Edits to a nanobody against sarcosine oxidase subunit gamma

The nanobody covered a mixed surface on the gamma subunit of sarcosine oxidase from Rhizobiaceae: several beta strands, the loops beside them and part of a helix, with hydrophobic side chains lying among arginines and exposed backbone groups. All structures and binding changes described here came from computation, and none was measured in an experiment.

Target sequence: MNFVLRHPVEELLAAAPAEPALNHLSVPRNRASWSVLAHKGSEATVVQALAAIEGASVRFCGPEEWLVVTNRDGAGAVASALAAIPGASVVEQGDGRTVFSLAGPDSRALLAKCTALDLHPDAFAIGRSANALVCHVGGNVARVARDTYEITVMRSFAASFFSEICLLGREFGLSAGFAD

Starting nanobody: EVQLQASGGGFVQPGGSLRLSCAASGYSLSEYANGWFRQAPGKEREFVSAIIEGNIPKTYYADSVKGRFTISRDNSKNTVYLQMNSLRAEDTATYYCAPGELPGPYSYRFQVPYWGQGTQVTVSS

Predicted complex (target, then binder):
């Protein structure tokens, strides 16, 4: 019996495009993530510790909750640093979260069609992130570059998110593909 | 037209302090990561510091300046600052600010579209 590792959108990407368009949805397979929850009264300590983490992106989820994301190659060092934070509960998310990367000159306009989050650059600078409904599912939206957003959803919602954002992306010529 | 103007340089004795400013025009600091670089005569331009805004801002420093220099930004003034303390003779250089994205968890590339005028810092007794 063979175990097949399947990404939640694998069947939706079976016919890989020949080359990415200007607007592209990348589906990376090498992300690691952790949920970090500050215990009451420890919020400032946890924030200072998270600010010192190297090799990972810290995504805001709420006043006492963050999502920490990195490439799997550096995950060991990040996991060790997170485990050392006093006053926090840290839970590795494993394959329970799916990360999408939306890049291109129309990325903001496309994302604005599926979220009520204020994406204006003055409200959503590079490095900012927030939890929001996105394409009808709960997710975390992070602006990681001028024209690049990462969207993280629960695995169980990944196919629904993918289908909806690709549908909305047709007017912008959106392409999609796995990234390693 | 995108323009970054560095200012605040000058002559200072070893152990002294200076604060550099970088005012951006033609774009918003919220559209880029922001960094400081320096070039001494006869040497290649080298990275000094960078900042990415976030719900928790992330700062980066070259090992040679860690603990002595502090980067910050003020979005309302569209300006990035470099506070330089405990200056040494080897800090003498022309200092430049630049937009871009810096290395992070996703192999960001710091892309510098062009270099404007820098500001001279001279540390001498």

Numbering runs sequentially along each chain rather than following an antibody scheme. At the start, the binder's CDR1 lay against the target's Pro121, Ala125, Ile126, Arg143 and Arg146. CDR2 reached from target Ile126 and Ser129 across Phe60 to the helix carrying Val47 and Ala51, while CDR3 covered the strands around target Ser57 and Val69. Each trial was built on and compared with the baseline, meaning the best design up to that point.

1. With S30N in CDR1, computed binding went up. The binder's Ser30 had packed on target Ala125 and made a backbone-to-backbone hydrogen bond with Ile126. Asn30 kept both, packed against target Pro121 and hydrogen bonded to its backbone, and used its own backbone to bond with Arg143. The longer polar side chain probably fitted this loop more closely. The edit entered the baseline.

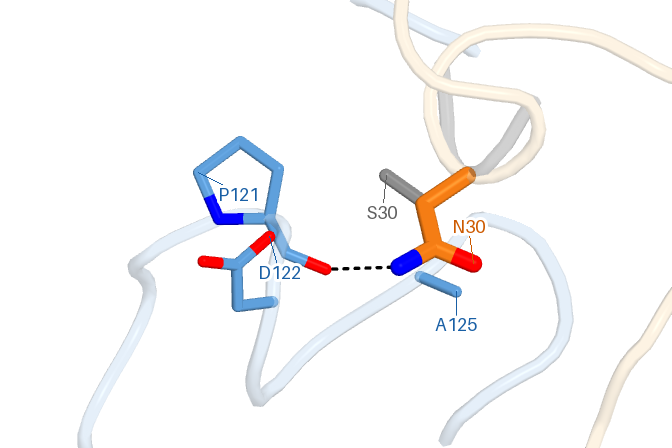
S30N beside target Pro121, Asp122 and Ala125, with the old side chain gray, the new one orange and target residues blue, as in all the close-ups. These views use one predicted model apiece and draw its polar contacts as dashes; the text goes by what most predictions agree on, which may be fewer bonds.

2. I52R in CDR2 sent computed binding down sharply. The binder's Ile52 had rested on target Ile126, a simple hydrophobic pairing, whereas the arginine variant could not be placed on the target reliably. A long, charged side chain was probably a poor match for that spot, though there were no new contacts to inspect. The baseline kept Ile52.

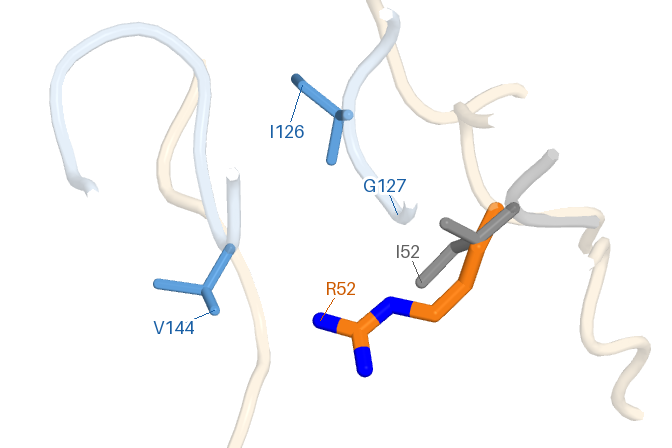
I52R laid onto the earlier design's pose, with target Ile126, Gly127 and Val144.

3. P103S and Y106F were made together in CDR3, and computed binding went up. Binder position 103 had no lasting target contact as either residue. The binder's Tyr106 had packed on target Arg31, Ser57, Val69, Thr70 and Asn71, and hydrogen bonded to Arg31, Arg59 and Glu150. Phe106 gave up those bonds but kept the packing and added target Ala56, while the binder's Pro105 gained contact with Glu150. The ring therefore seemed more useful than its hydroxyl, although the gain could not be assigned to either edit alone. Both were carried forward.

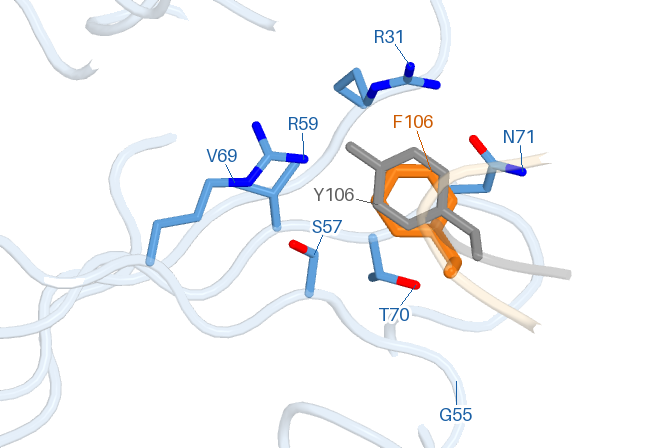
Y106F among target Arg31, Gly55, Ser57, Arg59, Val69, Thr70 and Asn71.

4. Computed binding went up with E31D in CDR1. The binder's Glu31 had packed on target Pro121 and formed a salt bridge with Arg143. Asp31 did the same and also packed against target Arg146. Since the charge was unchanged, the likely benefit was a better fit from a side chain one carbon shorter, which also has less flexibility to lose on binding. Asp31 joined the baseline.

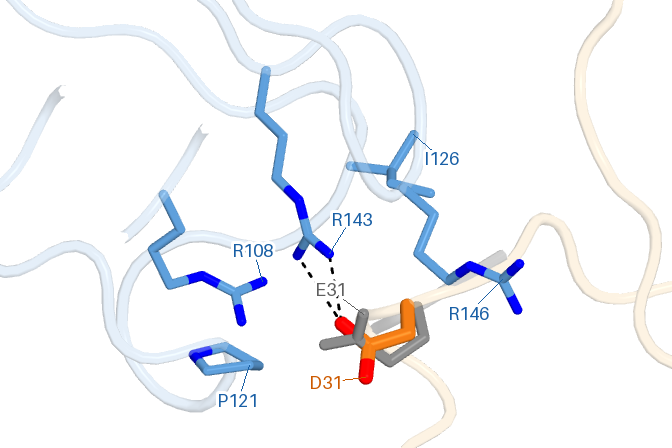
E31D with target Arg108, Pro121, Ile126, Arg143 and Arg146.

5. When D31T was combined with N55L, computed binding went down steeply. The binder's Asp31 had supplied the salt bridge to target Arg143, and its Asn55, in CDR2, had packed on target Phe60 and hydrogen bonded to both the side chain and backbone of Ser129. The variant had no dependable bound arrangement. Threonine cannot form a salt bridge and leucine's side chain cannot hydrogen bond, so two polar anchors may have been lost at once, with the share of each unknown. Neither edit was kept.

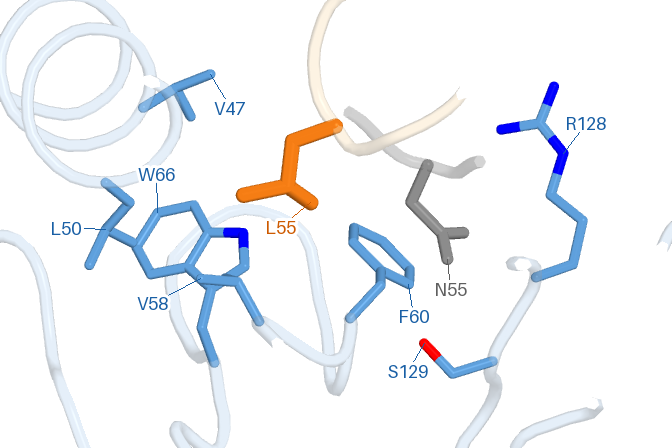
N55L with target Val47, Leu50, Val58, Phe60, Trp66, Arg128 and Ser129.

6. S28H, Y32M and N55Q together brought computed binding down. In CDR1, His28 gained a hydrogen bond to target Asp122, which Ser28 had only brushed. Met32, however, merely grazed target Ile126 and Arg146, where Tyr32 had packed on Arg146 and hydrogen bonded to it. In CDR2, Gln55 packed on target Phe60 and Arg128 and kept the bond to the Ser129 backbone, but lost the one to its side chain. The losses at binder positions 32 and 55 plausibly outweighed the new bond, and all three edits were dropped.

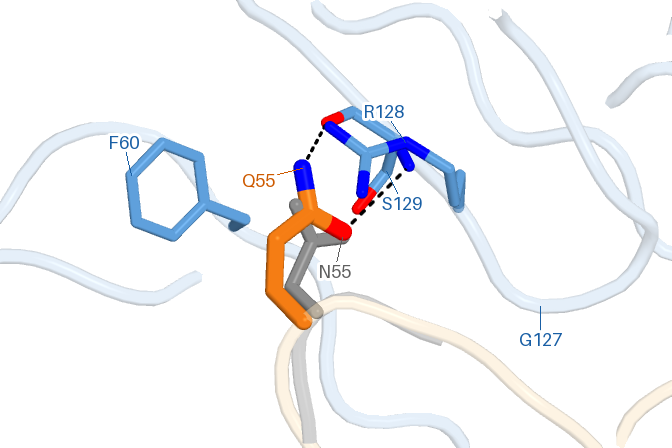
N55Q beside target Phe60, Gly127, Arg128 and Ser129.

7. G104S with Y108P left computed binding essentially unchanged. Neither CDR3 position held a persistent contact with the target, before or after. Both edits restrict the backbone, so the loop apparently tolerated some stiffening at these points without profiting from it. The baseline stayed as it was.

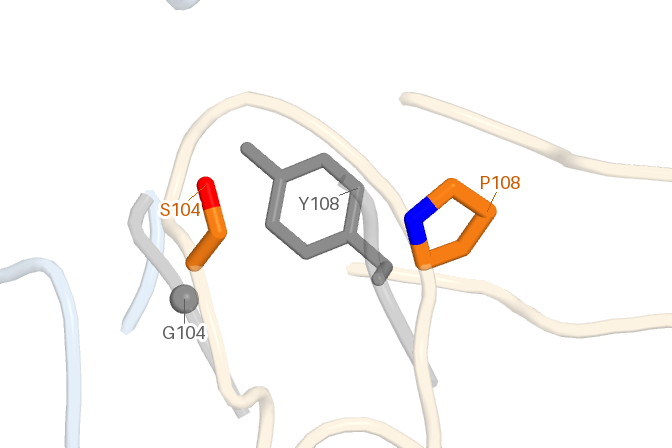
G104S and Y108P, with no target residue near enough to be drawn.

8. S28T, P57V and Y108S, one edit in each CDR, moved computed binding up. Binder residue 28 traded a glancing contact with target Asp122 for one with Pro121. The binder's Val57 just reached target Ala51, where proline had made no regular contact, and position 108 stayed off the interface. The clearest change was indirect: the binder's Asn55 gained a backbone-to-backbone hydrogen bond with target Gly127. Removing the nearby proline may have let CDR2 settle differently, but no edit was tested alone. All three went into the baseline.

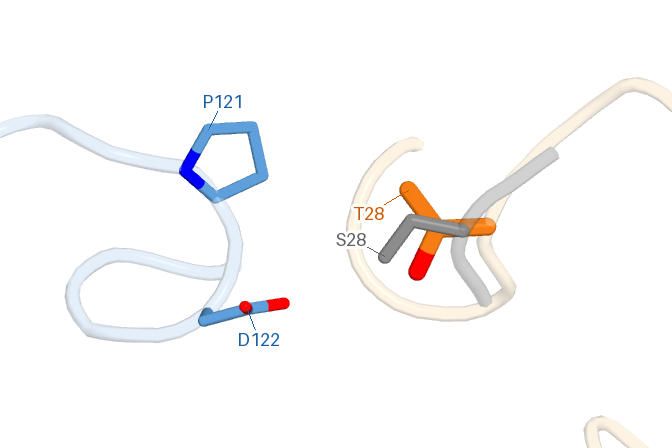
S28T next to target Pro121 and Asp122.

9. For D31Q, computed binding went down. The binder's Asp31 had packed on target Pro121 and Arg146 and paired with Arg143, whereas Gln31 only skimmed these and their neighbors. The binder's Asn30 also lost its backbone bonds to target Pro121 and Ile126, and Asn55 lost its bond to Gly127. A new hydrogen bond from binder Thr28 to target Asp122 did not compensate. The longer, neutral side chain seemed to unseat the surrounding loop, and Asp31 stayed.

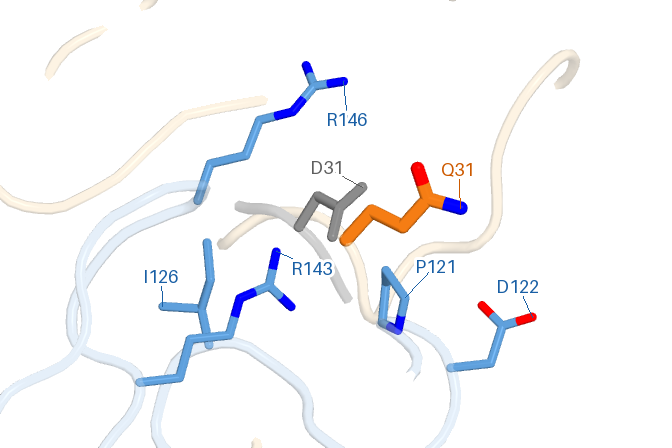
D31Q with target Pro121, Asp122, Ile126, Arg143 and Arg146.

10. G54S in CDR2 took computed binding down. The binder's Gly54 had lain lightly along target Ile126, Gly127 and Arg128. Ser54 packed on Gly127, but the binder lost the Asn55 backbone bond to that residue, along with the packing of Ile52 on target Ile126 and of Tyr32 on target Arg146. Even a small side chain probably acted as a wedge where the two backbones came close. Glycine was retained.

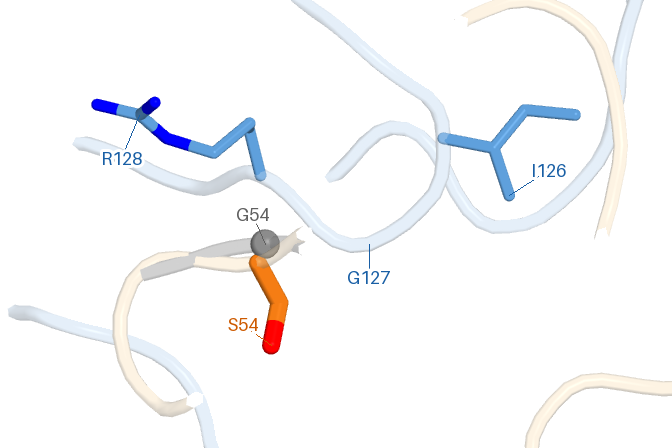
G54S against target Ile126, Gly127 and Arg128.

11. I52P paired with E53S drove computed binding far down. The binder's Ile52 had packed on target Ile126, and Glu53 had made only faint contact with Ala125 and Ile126. No trustworthy complex emerged for the variant. Proline could have both removed the hydrophobic contact and distorted CDR2, which would fit the sensitivity of position 52 in trial 2, but a contribution from E53S could not be excluded. Both were discarded.

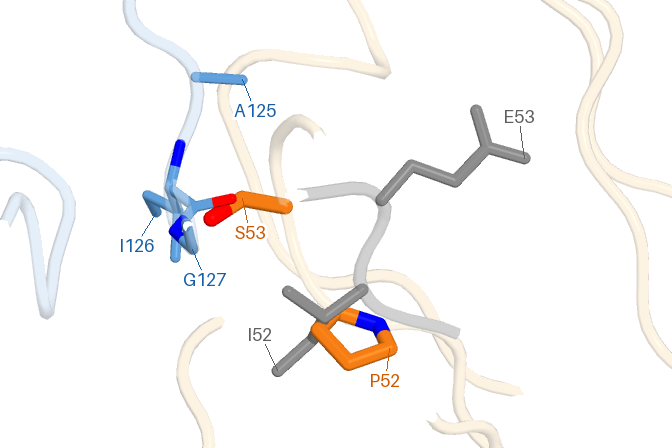
E53S and I52P laid onto the earlier design's pose, with target Ala125, Ile126 and Gly127.

12. Computed binding went down with K58R and F106L. In CDR2, the binder's Lys58 had hydrogen bonded to the backbone of target Ile53, and Arg58 kept that bond while adding one to the Ala51 backbone. In CDR3, Phe106 had spread over target Arg31, Gly55, Ala56, Ser57, Val69, Thr70 and Asn71, but Leu106 reached only the last two. Losing the broad, flat ring was the likelier cause, though the edits were not separated. The baseline took neither.

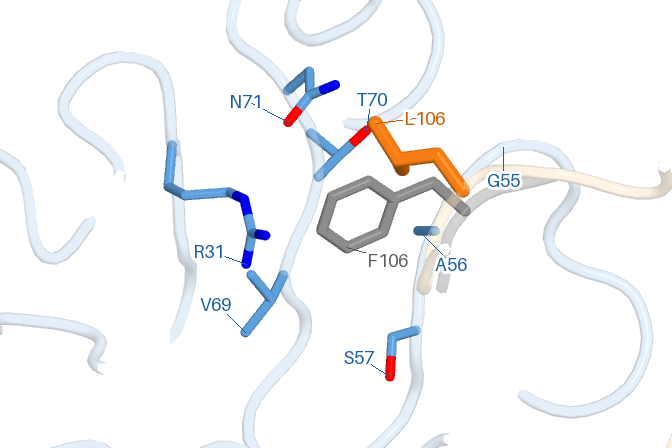
F106L among target Arg31, Gly55, Ala56, Ser57, Val69, Thr70 and Asn71.

13. After N30A, computed binding went down. The binder's Ala30 still packed on target Ala125 and kept the backbone-to-backbone bond with Ile126, but the hydrogen bond to the Pro121 backbone was gone. A methyl group cannot donate to a carbonyl, so the result suggested that this position benefited from a polar side chain. Asn30 remained.

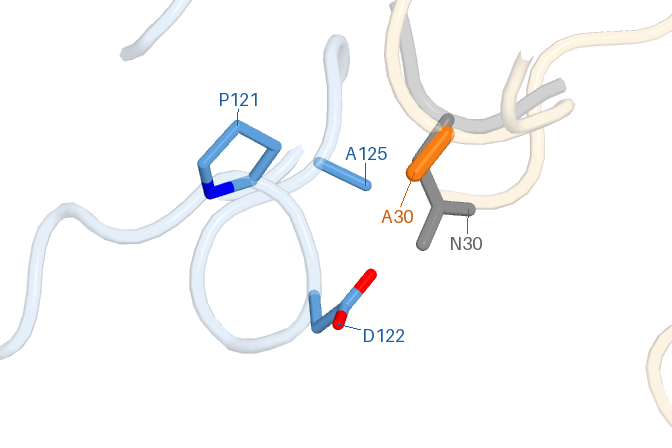
N30A beside target Pro121, Asp122 and Ala125.

14. D31Y pushed computed binding down. The binder's Tyr31 packed on target Pro121 but lacked aspartate's salt bridge with Arg143 and its contact with Arg146. As with glutamine, binder Thr28 gained a bond to target Asp122 while Asn30 lost its bonds to Pro121 and Ile126. The repeated pattern suggested that a large neutral residue here displaced CDR1. The edit was not adopted.

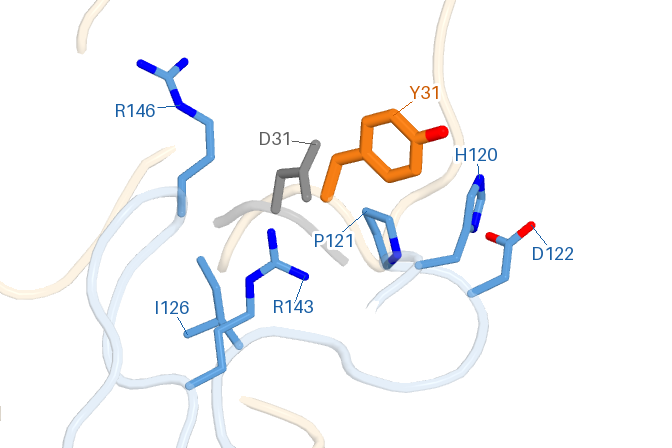
D31Y with target His120, Pro121, Asp122, Ile126, Arg143 and Arg146.

15. With D31N, computed binding held about level. The binder's Asn31 still packed on target Pro121 and replaced the salt bridge to Arg143 with a hydrogen bond, though it no longer packed on Arg146. Aspartate had beaten glutamate, glutamine and tyrosine, yet its neutral counterpart matched it. Short length and a polar link to Arg143 thus seemed to count for more than charge. The baseline kept Asp31.

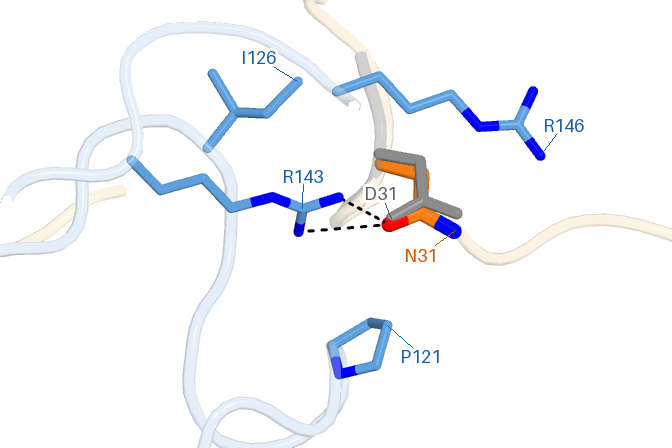
D31N with target Pro121, Ile126, Arg143 and Arg146.

16. Y32F made no real difference to computed binding. The binder's Phe32 lost tyrosine's hydrogen bond to target Arg146 but still packed against it. Aromatic rings often lie favorably on arginine, and the hydroxyl apparently added little. Tyr32 was left in place.

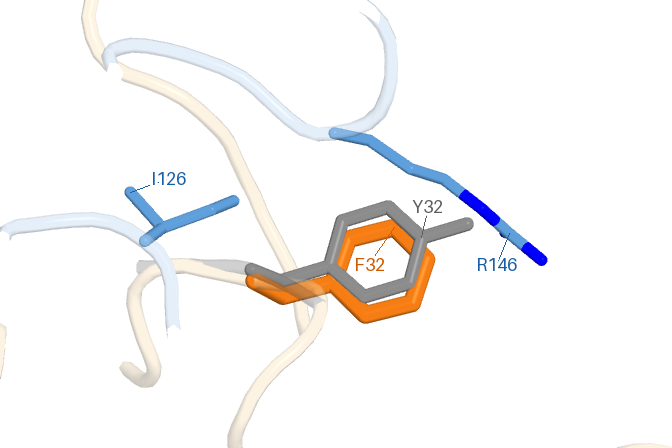
Y32F beside target Ile126 and Arg146.

17. N30S, D31E and F106Y restored three starting residues, and computed binding went down by a wide margin. The contacts did little to explain it. The binder's Ser30 matched those of Asn30, including the bond to the target's Pro121 backbone, so that bond alone could not account for asparagine's earlier advantage. Glu31 formed salt bridges with both target Arg143 and Arg146, and Tyr106 hydrogen bonded to target Arg31 and Glu150 while losing contact with Gly55. The result agreed with trials 1, 3 and 4, and showed that extra polar contacts need not improve a prediction. None of the reversions was kept.

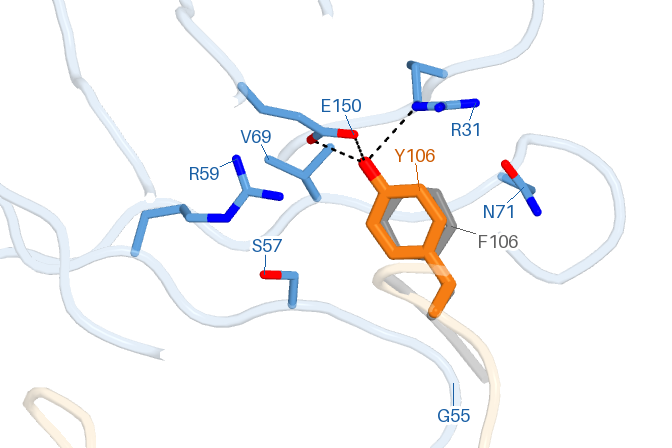
F106Y among target Arg31, Gly55, Ser57, Arg59, Val69, Asn71 and Glu150.

18. G54E sent computed binding a long way down. Where the binder's glycine had lightly touched the target, Glu54 packed on Gly127, and neighboring Asn55 lost both its backbone bond to Gly127 and its packing on target Arg128. The drop was larger than with serine, as would be expected if there were little room for a side chain, and the added charge may also have been costly. Gly54 stayed.

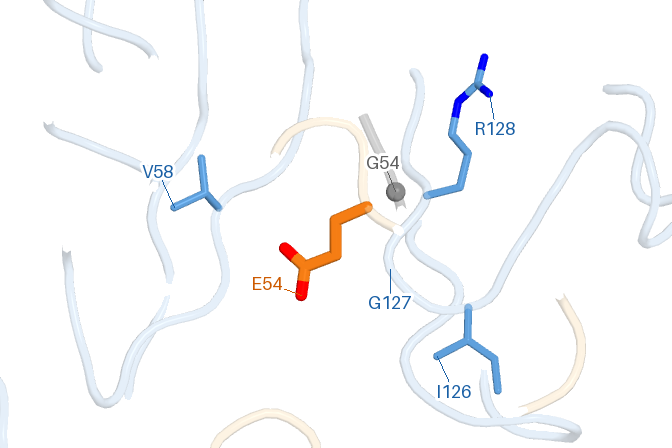
G54E with target Val58, Ile126, Gly127 and Arg128.

The best design overall came from trial 8 and carried S28T, S30N, E31D, P57V, P103S, Y106F and Y108S. Its computed binding was far above that of the starting nanobody, and its interface was predicted with confidence.

Final nanobody: EVQLQASGGGFVQPGGSLRLSCAASGYTLNDYANGWFRQAPGKEREFVSAIIEGNIVKTYYADSVKGRFTISRDNSKNTVYLQMNSLRAEDTATYYCAPGELSGPFSSRFQVPYWGQGTQVTVSS

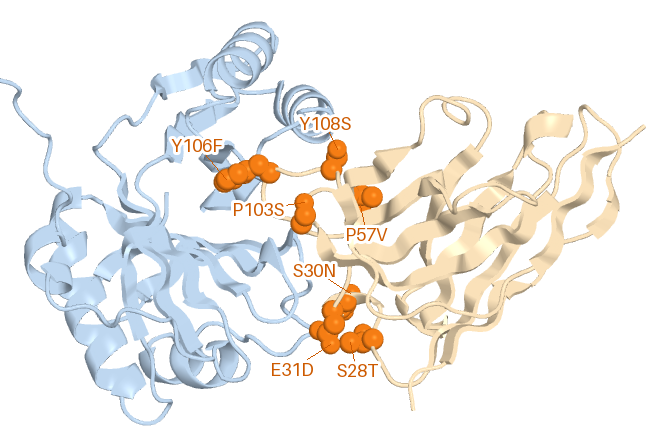
The whole final complex, with the target pale blue, the binder pale orange and side chains that differ from the start as orange spheres.

In CDR1, the predictions favored compact polar residues against the target's Pro121 loop and nearby arginines: asparagine at binder position 30, and aspartate or asparagine at 31, facing target Arg143. Either tyrosine or phenylalanine served at binder position 32, against target Arg146. In CDR3, they favored designs with phenylalanine at 106, spread across the patch around target Ser57 and Val69. The final model also had binder Glu101 in a salt bridge with target Arg146 and Pro105 on target Val144, though neither was edited.

In CDR2, the predictions favored hydrophobic Ile52 on target Ile126, glycine at 54 to let the backbones approach, and Asn55 bonding to target Gly127 and Ser129. The binder's Ile56, never varied, covered target Val47 and Ala51, and Lys58 bonded to the target's Ile53 backbone. The things to avoid, by these predictions, were side chains at binder position 54, long or bulky residues at 31, alanine at 30 and arginine at 52. Proline at 52, replacements for Asn55 and loss of the ring at 32 or 106 also looked unfavorable, although each was seen only alongside other edits.